Interviewer: The target is a MerR family transcriptional regulator, or possibly one domain of it: MLTVTQMAKHHNISRTTILYYERAGLLLPAYRSDNGYRWYGDKESKRLEVIMAYRSFGIPITDIMPLLDHQDDMTQESILRNQFNALENEIQRLRQQQNAIVMLLKQPTLLEQNMVTKARWVEIMKAAGLNEQDMQNWHKQFEKMEPDAHQEFLESLSIDAEEISEIRAWSKA

The starting design is an 82-residue minibinder: SAIEALRRFMDLILRAYYDGEADADALAEALKEAKREVGEDPELREMFAKALALTAFVLFGGGKEETLEEVYDEFEELARRR

Co-folded model of the target and the binder:
Amino acid sequence: MLTVTQMAKHHNISRTTILYYERAGLLLPAYRSDNGYRWYGDKESKRLEVIMAYRSFGIPITDIMPLLDHQDDMTQESILRNQFNALENEIQRLRQQQNAIVMLLKQPTLLEQNMVTKARWVEIMKAAGLNEQDMQNWHKQFEKMEPDAHQEFLESLSIDAEEISEIRAWSKA
Amino acid sequence: SAIEALRRFMDLILRAYYDGEADADALAEALKEAKREVGEDPELREMFAKALALTAFVLFGGGKEETLEEVYDEFEELARRR
Repeated sequence: MLTVTQMAKHHNISRTTILYYERAGLLLPAYRSDNGYRWYGDKESKRLEVIMAYRSFGIPITDIMPLLDHQDDMTQESILRNQFNALENEIQRLRQQQNAIVMLLKQPTLLEQNMVTKARWVEIMKAAGLNEQDMQNWHKQFEKMEPDAHQEFLESLSIDAEEISEIRAWSKA
Repeated sequence: SAIEALRRFMDLILRAYYDGEADADALAEALKEAKREVGEDPELREMFAKALALTAFVLFGGGKEETLEEVYDEFEELARRR
């Protein structure tokens, strides 16, 4: 059995964090002694490890209780999917902030180091030694797999609509 | 081997799709190796073409996760047979 101080030290977190989880209803001591001390056993230590894992994913405190109490699989999946989407949105927001800084500095090359543009992708394929047959095979598979995405990709390459139609026509053959 | 080269290329595609990380130099090197290793084997060249197509829409949008999963399943089946 561990005190709050021993629990915090064992899990490398603050005592305040443990008490916050108690106030949120996530973690309760096994019992309180006559002098009011909180005592924690192995069950409580394992529960804290699970709480800390979900917190490390960025899951809000209010969503952790359903995950701990073995809610149905659809509730768990929904919470995790929502957090994944929230992280994707945050990444996009941070990218927009980077773009704003680049505009202020007038140094657009700061973004190019980590980006693969469509034009750069075509250059990478040519430099890798893809021949005309490889390019044809690529277009054929692209048209089969995702015809709408293939159209959008071709529109981005500064080629006219007649050439796009020709490429798509023989990609279907 | 051709399977190892294709797997490295496919792994970079997965990273781009799920993590949003695209490293142009790593993609270029993996692509060059995969092109060399698949050579003239028709089945490997078809898988290589599918991976190339997948890369284009994964990097630039418009692709579906189901399409990624289907191509990856086809690759794993090919890898198991070889």

How does it sit on the target?

Designer: It has no reliable placement. Every structure and binding outcome here is computed rather than measured.

Interviewer: Is the F48D/F57K mutant going to bind the target worse?

Designer: Yes, it is predicted to be worse, so the start remains the parent sequence. Two aromatic side chains on binder helix 3 become charged. Losing hydrophobic surface may be the cost, but neither design docks reliably enough to tell.

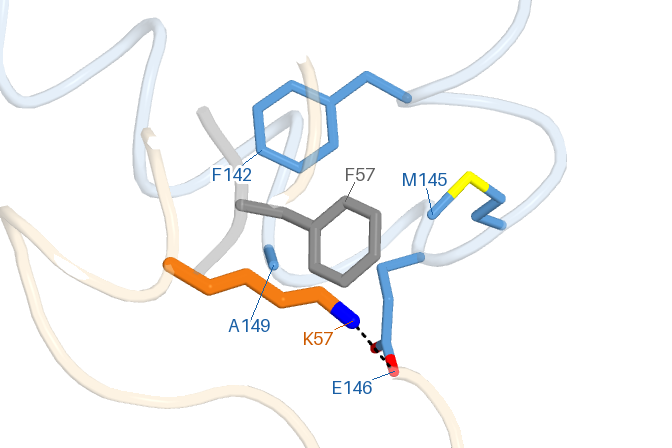
F57K near target Phe142, Met145, Glu146 and Ala149, with the old side chain gray, the new one orange and target residues blue. Only one of the repeated predictions is pictured each time, with dashes for its possible hydrogen bonds; only those that persist from model to model count as bonds in the text.

Interviewer: In your view, is K50R/G62Y a gain or a loss for binding?

Designer: Seemingly a wash in the predictions, and neither edit is kept. Binder position 50 on helix 3 stays positive, while a loop glycine becomes a large aromatic residue. There is still no dependable pose to interpret.

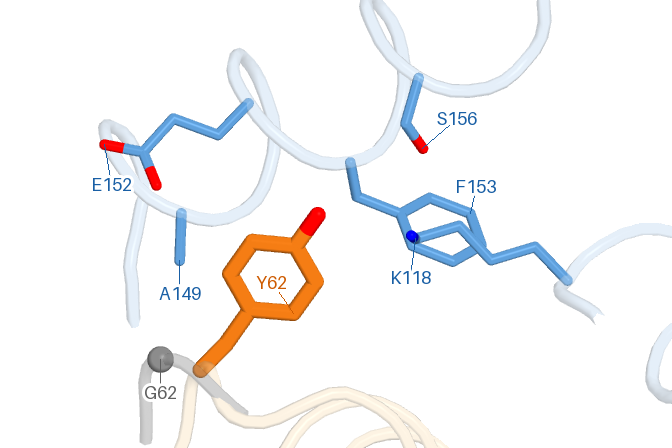
G62Y with target Lys118, Glu152 and Phe153.

Interviewer: Is A28L/K35I a stronger or weaker binder than the parent sequence?

Designer: Neither, it is computed to be about on par and is set aside. Both edits make binder helix 2 more hydrophobic, yet the placement stays uncertain.

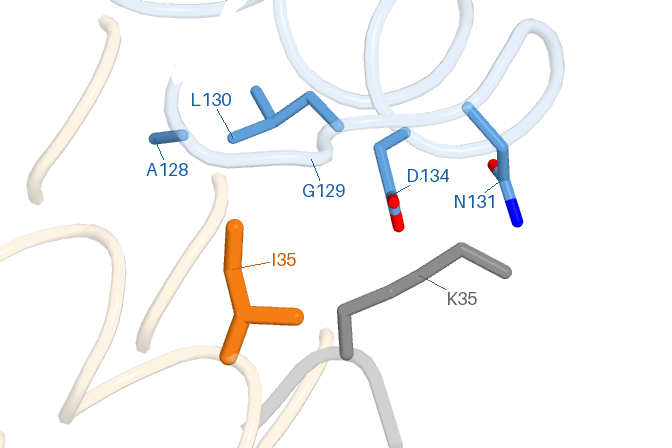
K35I with target Gly129, Leu130 and Asp134.

Interviewer: Does A56T/G61F favour binding or disfavour it?

Designer: It favours predicted binding by a large margin, and this mutant becomes the parent sequence. With these two helix 3 edits, a defined pose appears. Binder Thr56 hydrogen-bonds to target Trp121 and Trp138 and nestles against both, along with Phe142 and Phe153. Threonine plausibly suits this aromatic pocket because it offers a hydroxyl to the indole NH groups and a methyl to the rings.

Binder Phe61, where glycine offered no side chain, lies against target Phe142, Ala149, Glu152 and Phe153. The edits come together, so neither can take sole credit.

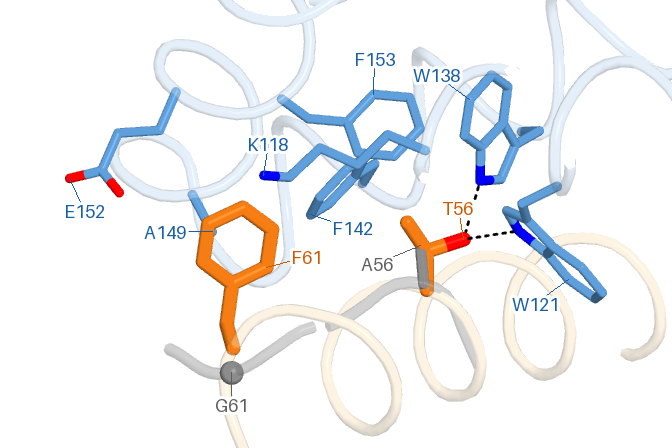
A56T/G61F with target Trp121, Trp138, Phe142, Ala149, Glu152 and Phe153.

Interviewer: Would F61G/E69R make the binder better?

Designer: Probably not; it looks worse in the model and is dropped. Glycine gives up the packing of binder Phe61. On helix 4, binder Glu69 forms a salt bridge and a backbone hydrogen bond with target Arg15, whereas the like-charged arginine finds no lasting partner. The pose also shifts, and either loss could be responsible.

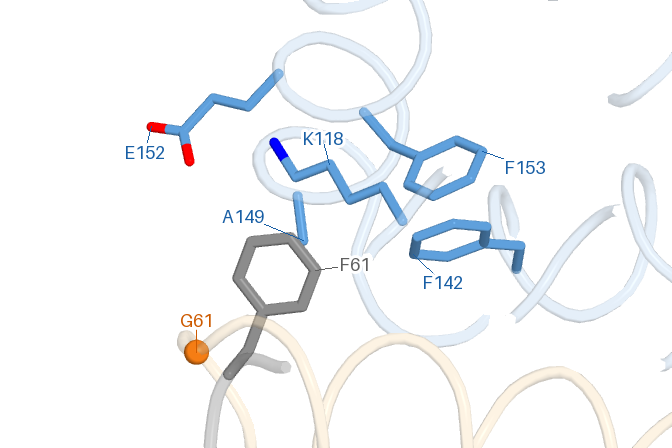
F61G with target Phe142, Ala149, Glu152 and Phe153.

Interviewer: Say A24L/R45K goes into the binder. Gain, loss, or no real change?

Designer: A predicted gain, and both edits carry forward. On helix 2, binder Ala24 grazes target Val116 and Ile124, and leucine grazes only Ile124. On helix 3, binder Arg45 has a salt bridge to target Asp134, which lysine trades for faint contact with Gln133, Asp134 and Asn137. Some packing elsewhere also goes, so the contacts don't explain the improvement.

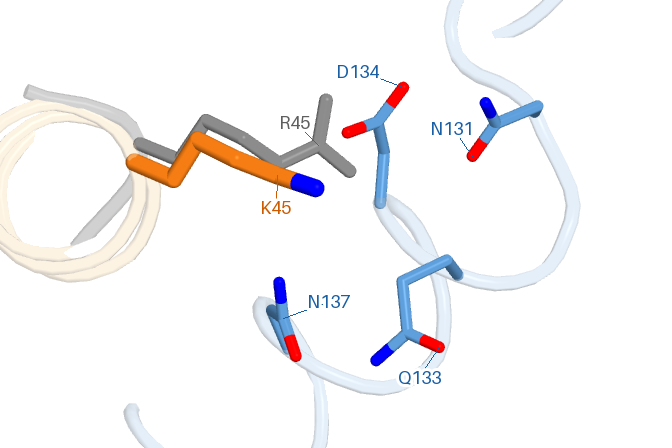
R45K with target Gln133, Asp134 and Asn137.

Interviewer: Is Y18N/T56P going to bind worse?

Designer: Yes, far worse by prediction, so the parent sequence stands. Binder Tyr18 on helix 1 hydrogen-bonds to target Ser14, Thr16 and Thr17 and rests against Tyr20, while the shorter asparagine holds none of these. Proline at binder position 56 keeps some aromatic packing but loses both hydrogen bonds to the tryptophans, and it may strain helix 3. Both edits could contribute.

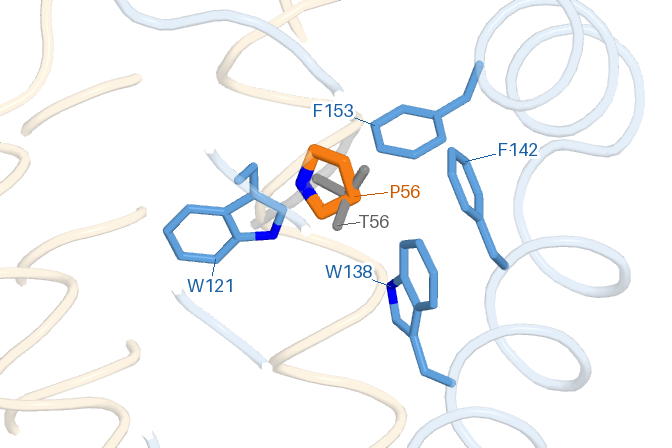
T56P with target Trp121, Trp138, Phe142 and Phe153.

Interviewer: Do you see T55A/L68V as a gain or a loss?

Designer: Seemingly a gain in computed binding, making it the new parent sequence. Binder Thr55 on helix 3 presses against target Trp121, which alanine only brushes. On helix 4, valine loses the slight contact that binder Leu68 has with target Thr16. Meanwhile, binder Leu24 comes to rest on target Trp121. A smaller residue at 55 may leave room for that arrangement, though this is only an inference.

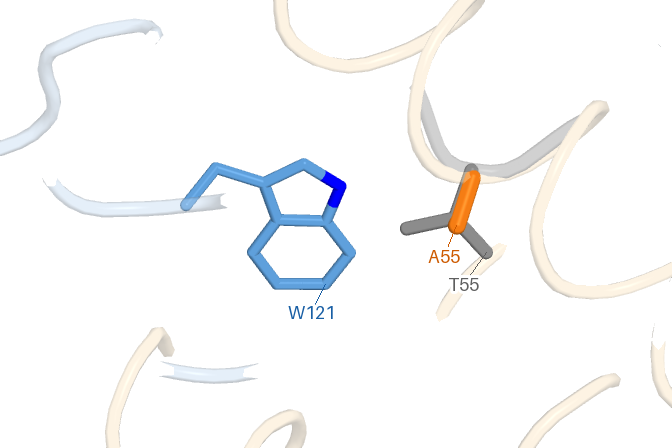
T55A beside target Trp121.

Interviewer: Is A49T/T56Y stronger or weaker than the parent sequence?

Designer: Much weaker, the model says, and it is discarded. Threonine at binder position 49 adds target Trp138 to alanine's contacts with Asn137 and Gln141. Binder Tyr56 touches the same aromatic residues as Thr56 but lacks its hydrogen bonds, and helix 2 contacts rearrange. Tyrosine probably carries its hydroxyl too far out. As in the proline mutant, losing those bonds accompanies a large drop, though each has a second edit.

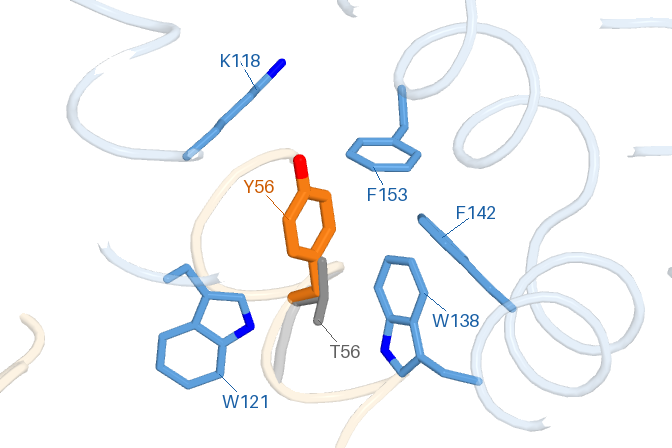
T56Y with target Trp121, Trp138, Phe142 and Phe153.

Interviewer: Does E21D/K45M favour binding or disfavour it?

Designer: Neither, it seems from the prediction, so the parent sequence stays. Binder loop position 21 has no persistent target contact with either acid. At binder position 45, lysine skims target Gln133 and Asp134, and methionine skims Asp134 and Asn137.

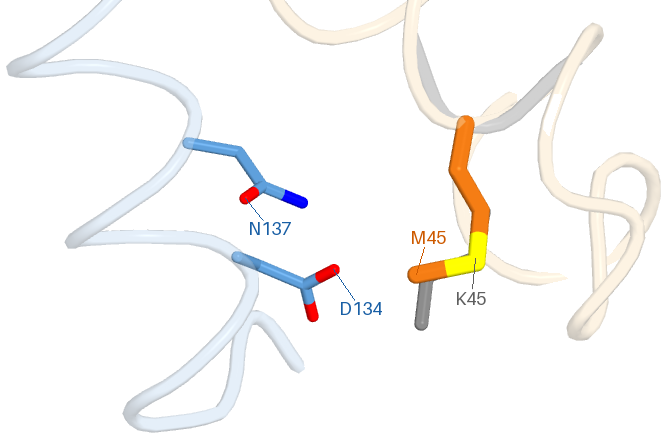
K45M with target Asp134 and Asn137.

Interviewer: Would E21K/K45M make the binder better?

Designer: Probably not; predicted binding looks unchanged, and the edits are left out. Binder position 21 stays out of the interface with its charge reversed, and Met45 again makes only glancing contact, here with target Gln133, Asp134 and Asn137. Together, these two mutants suggest that charge matters little at either position.

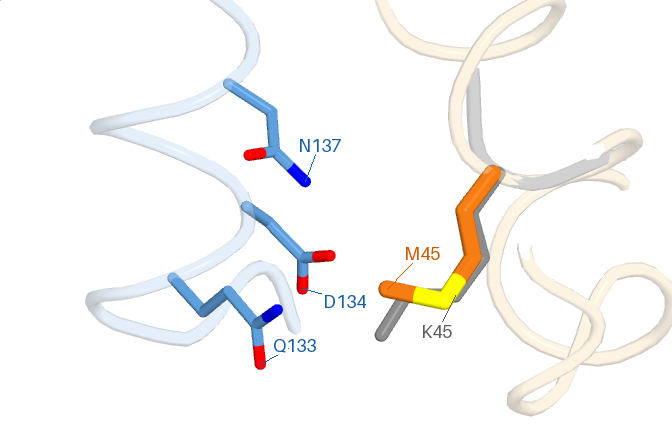
K45M with target Gln133, Asp134 and Asn137.

Interviewer: Suppose the binder carries F57Y/F61L. Gain, loss, or no real change?

Designer: A predicted loss, and it isn't kept. Binder position 57 still meets target Glu146 and Ala149, and position 61 still meets target Ala149, Glu152 and Phe153, although the pose moves. The contacts alone don't account for the drop. Leucine may fit less well than a flat ring, or the added hydroxyl at 57 may be awkward to accommodate.

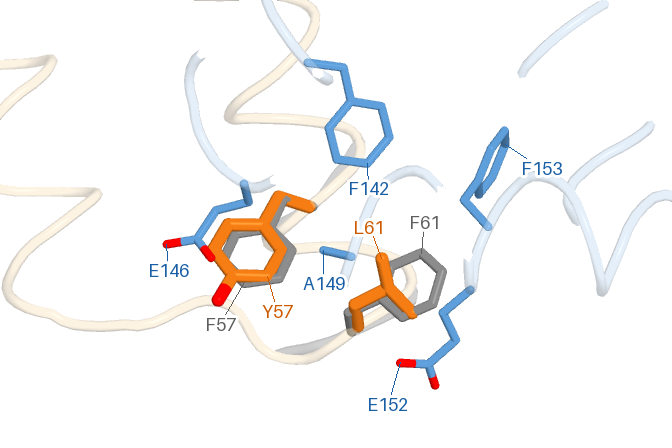
F57Y/F61L with target Glu146, Ala149, Glu152 and Phe153.

Interviewer: Is A28L/F60I going to bind the target worse?

Designer: Yes, it is expected to, so the parent sequence holds. Binder Phe60 on helix 3 spans target Val116, Thr117, Lys118, Trp121 and Phe153, and isoleucine no longer reaches the first two. Binder Leu28 leans on target Ile124, Ala127 and Ala128, where alanine only grazes Ile124. The pose shifts, and binder Leu24 leaves target Trp121. Either the lost ring or the added bulk on helix 2 could be the cause.

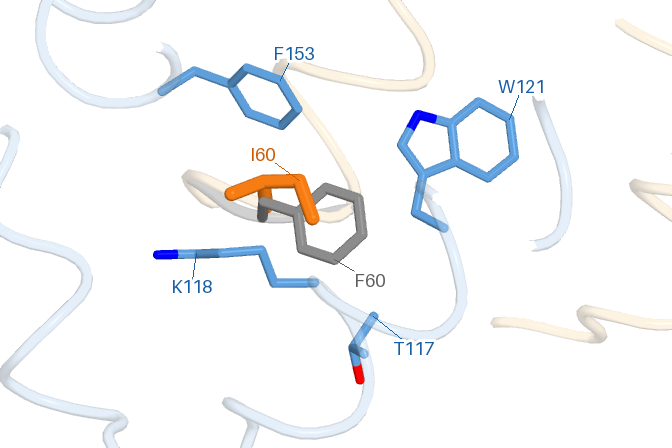
F60I with target Thr117, Lys118, Trp121 and Phe153.

Interviewer: Would you call K35S/V71F a gain or a loss?

Designer: Seemingly a loss in modelled binding, so it is set aside. Binder Lys35 lies along target Gly129 and Leu130 and forms a salt bridge with Asp134. Serine, short and neutral, only brushes that region. On helix 4, binder Val71 just reaches target Met145, while phenylalanine makes no stable contact. Binder Lys45 picks up a bridge to target Asp134, apparently without making up for the two edits.

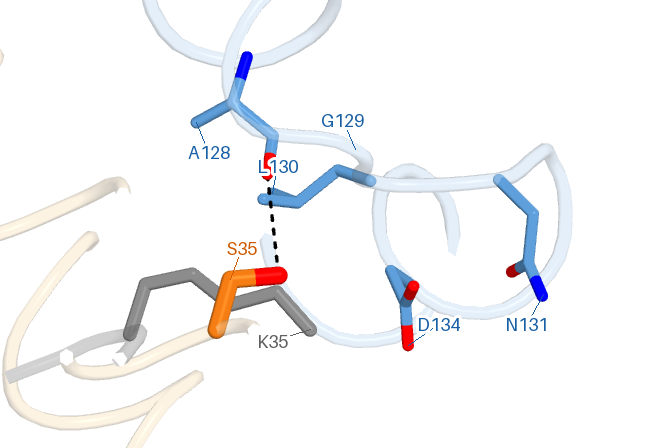
K35S with target Ala128, Gly129, Leu130 and Asp134.

Interviewer: Is F61Y/T67V a stronger or weaker binder than the parent sequence?

Designer: Neither, it is predicted to be about level and isn't adopted. Binder Tyr61 retains the ring's packing and adds hydrogen bonds to target Glu152 and the backbone of Ala149 and Phe153. Binder Val67 on helix 4 stays against target Met145 but loses threonine's hydrogen bond to Glu146. The effects may cancel, or both may be small.

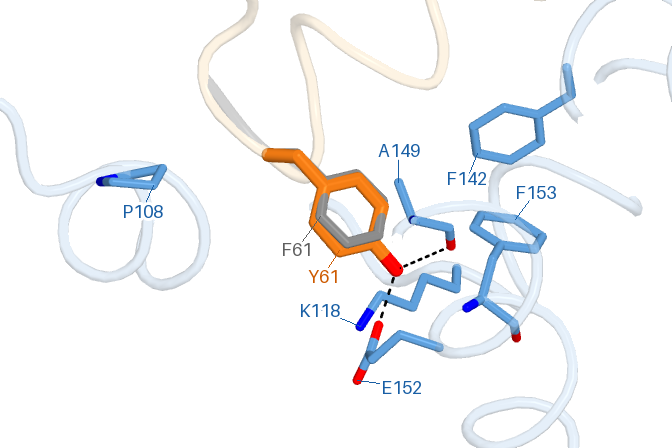
F61Y with target Ala149, Glu152 and Phe153.

Interviewer: Does A53L/F57N favour binding or disfavour it?

Designer: It strongly disfavours predicted binding, and neither edit is kept. Binder Ala53 already fits against target Gln141, Phe142 and Met145, so leucine may crowd the same space. Binder Asn57 keeps phenylalanine's contact with target Glu146 but loses Ala149. Target Met145 also exchanges binder Leu54 and Thr67 for Glu70 and Val71. Crowding and lost aromatic surface are both plausible, and this mutant cannot separate them.

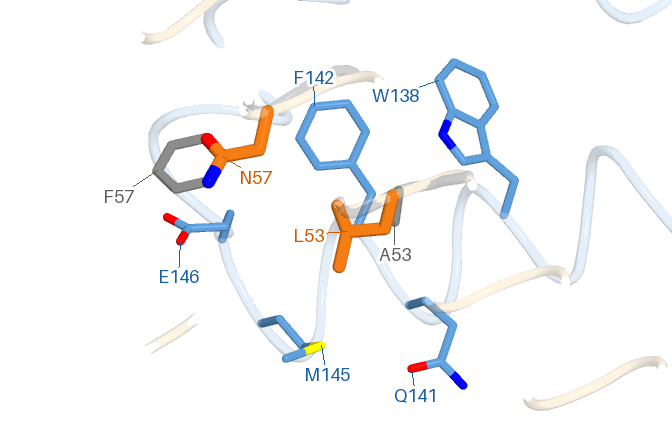
A53L/F57N with target Gln141, Phe142, Met145 and Glu146.

Interviewer: Which design comes out best overall?

Designer: The one carrying A24L/R45K/T55A/A56T/G61F/L68V. It is predicted to bind far better than the start, and its interface is modelled with confidence.

Its sequence is: SAIEALRRFMDLILRAYYDGEADLDALAEALKEAKREVGEDPELKEMFAKALALATFVLFFGGKEETVEEVYDEFEELARRR

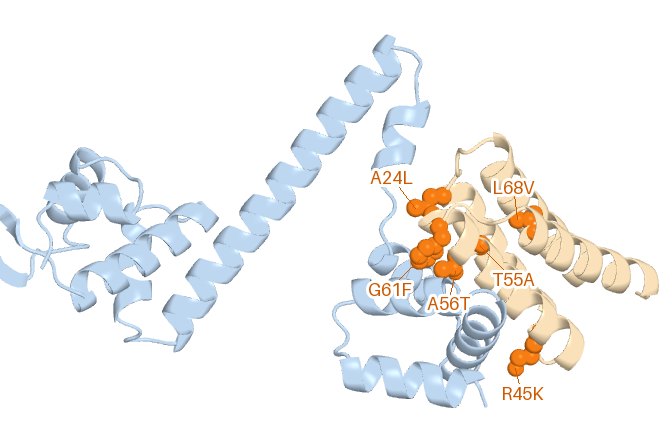
The whole final complex, with the target pale blue, the binder pale orange and side chains that differ from the start as orange spheres.

Interviewer: What does this target want from a binder?

Designer: The predictions favour a helix laid across the target's aromatic patch of Trp121, Trp138, Phe142 and Phe153. On binder helix 3, that means a compact hydrogen-bonding threonine at 56, surrounded by leucines at 52 and 59 and phenylalanines at 57, 60 and 61. Tyrosine also appears acceptable at 61, while small side chains seem to suit 53 and 55.

Around that core, binder Leu24 and Leu31 add hydrophobic packing from helix 2. Polar partners line the edges: binder Lys35 pairs with target Asp134, and binder Lys64 and Thr67 engage target Glu146. Binder Tyr18 and Glu69 may also be worth preserving, whereas positions 21 and 45 look tolerant.

Because the edits come in pairs, these preferences for single positions are inferences. Within that limit, the predictions favour avoiding proline or a bulky ring at 56, extra bulk at 53, a short neutral residue at 35, and replacement of helix 3's aromatic rings with smaller or charged side chains.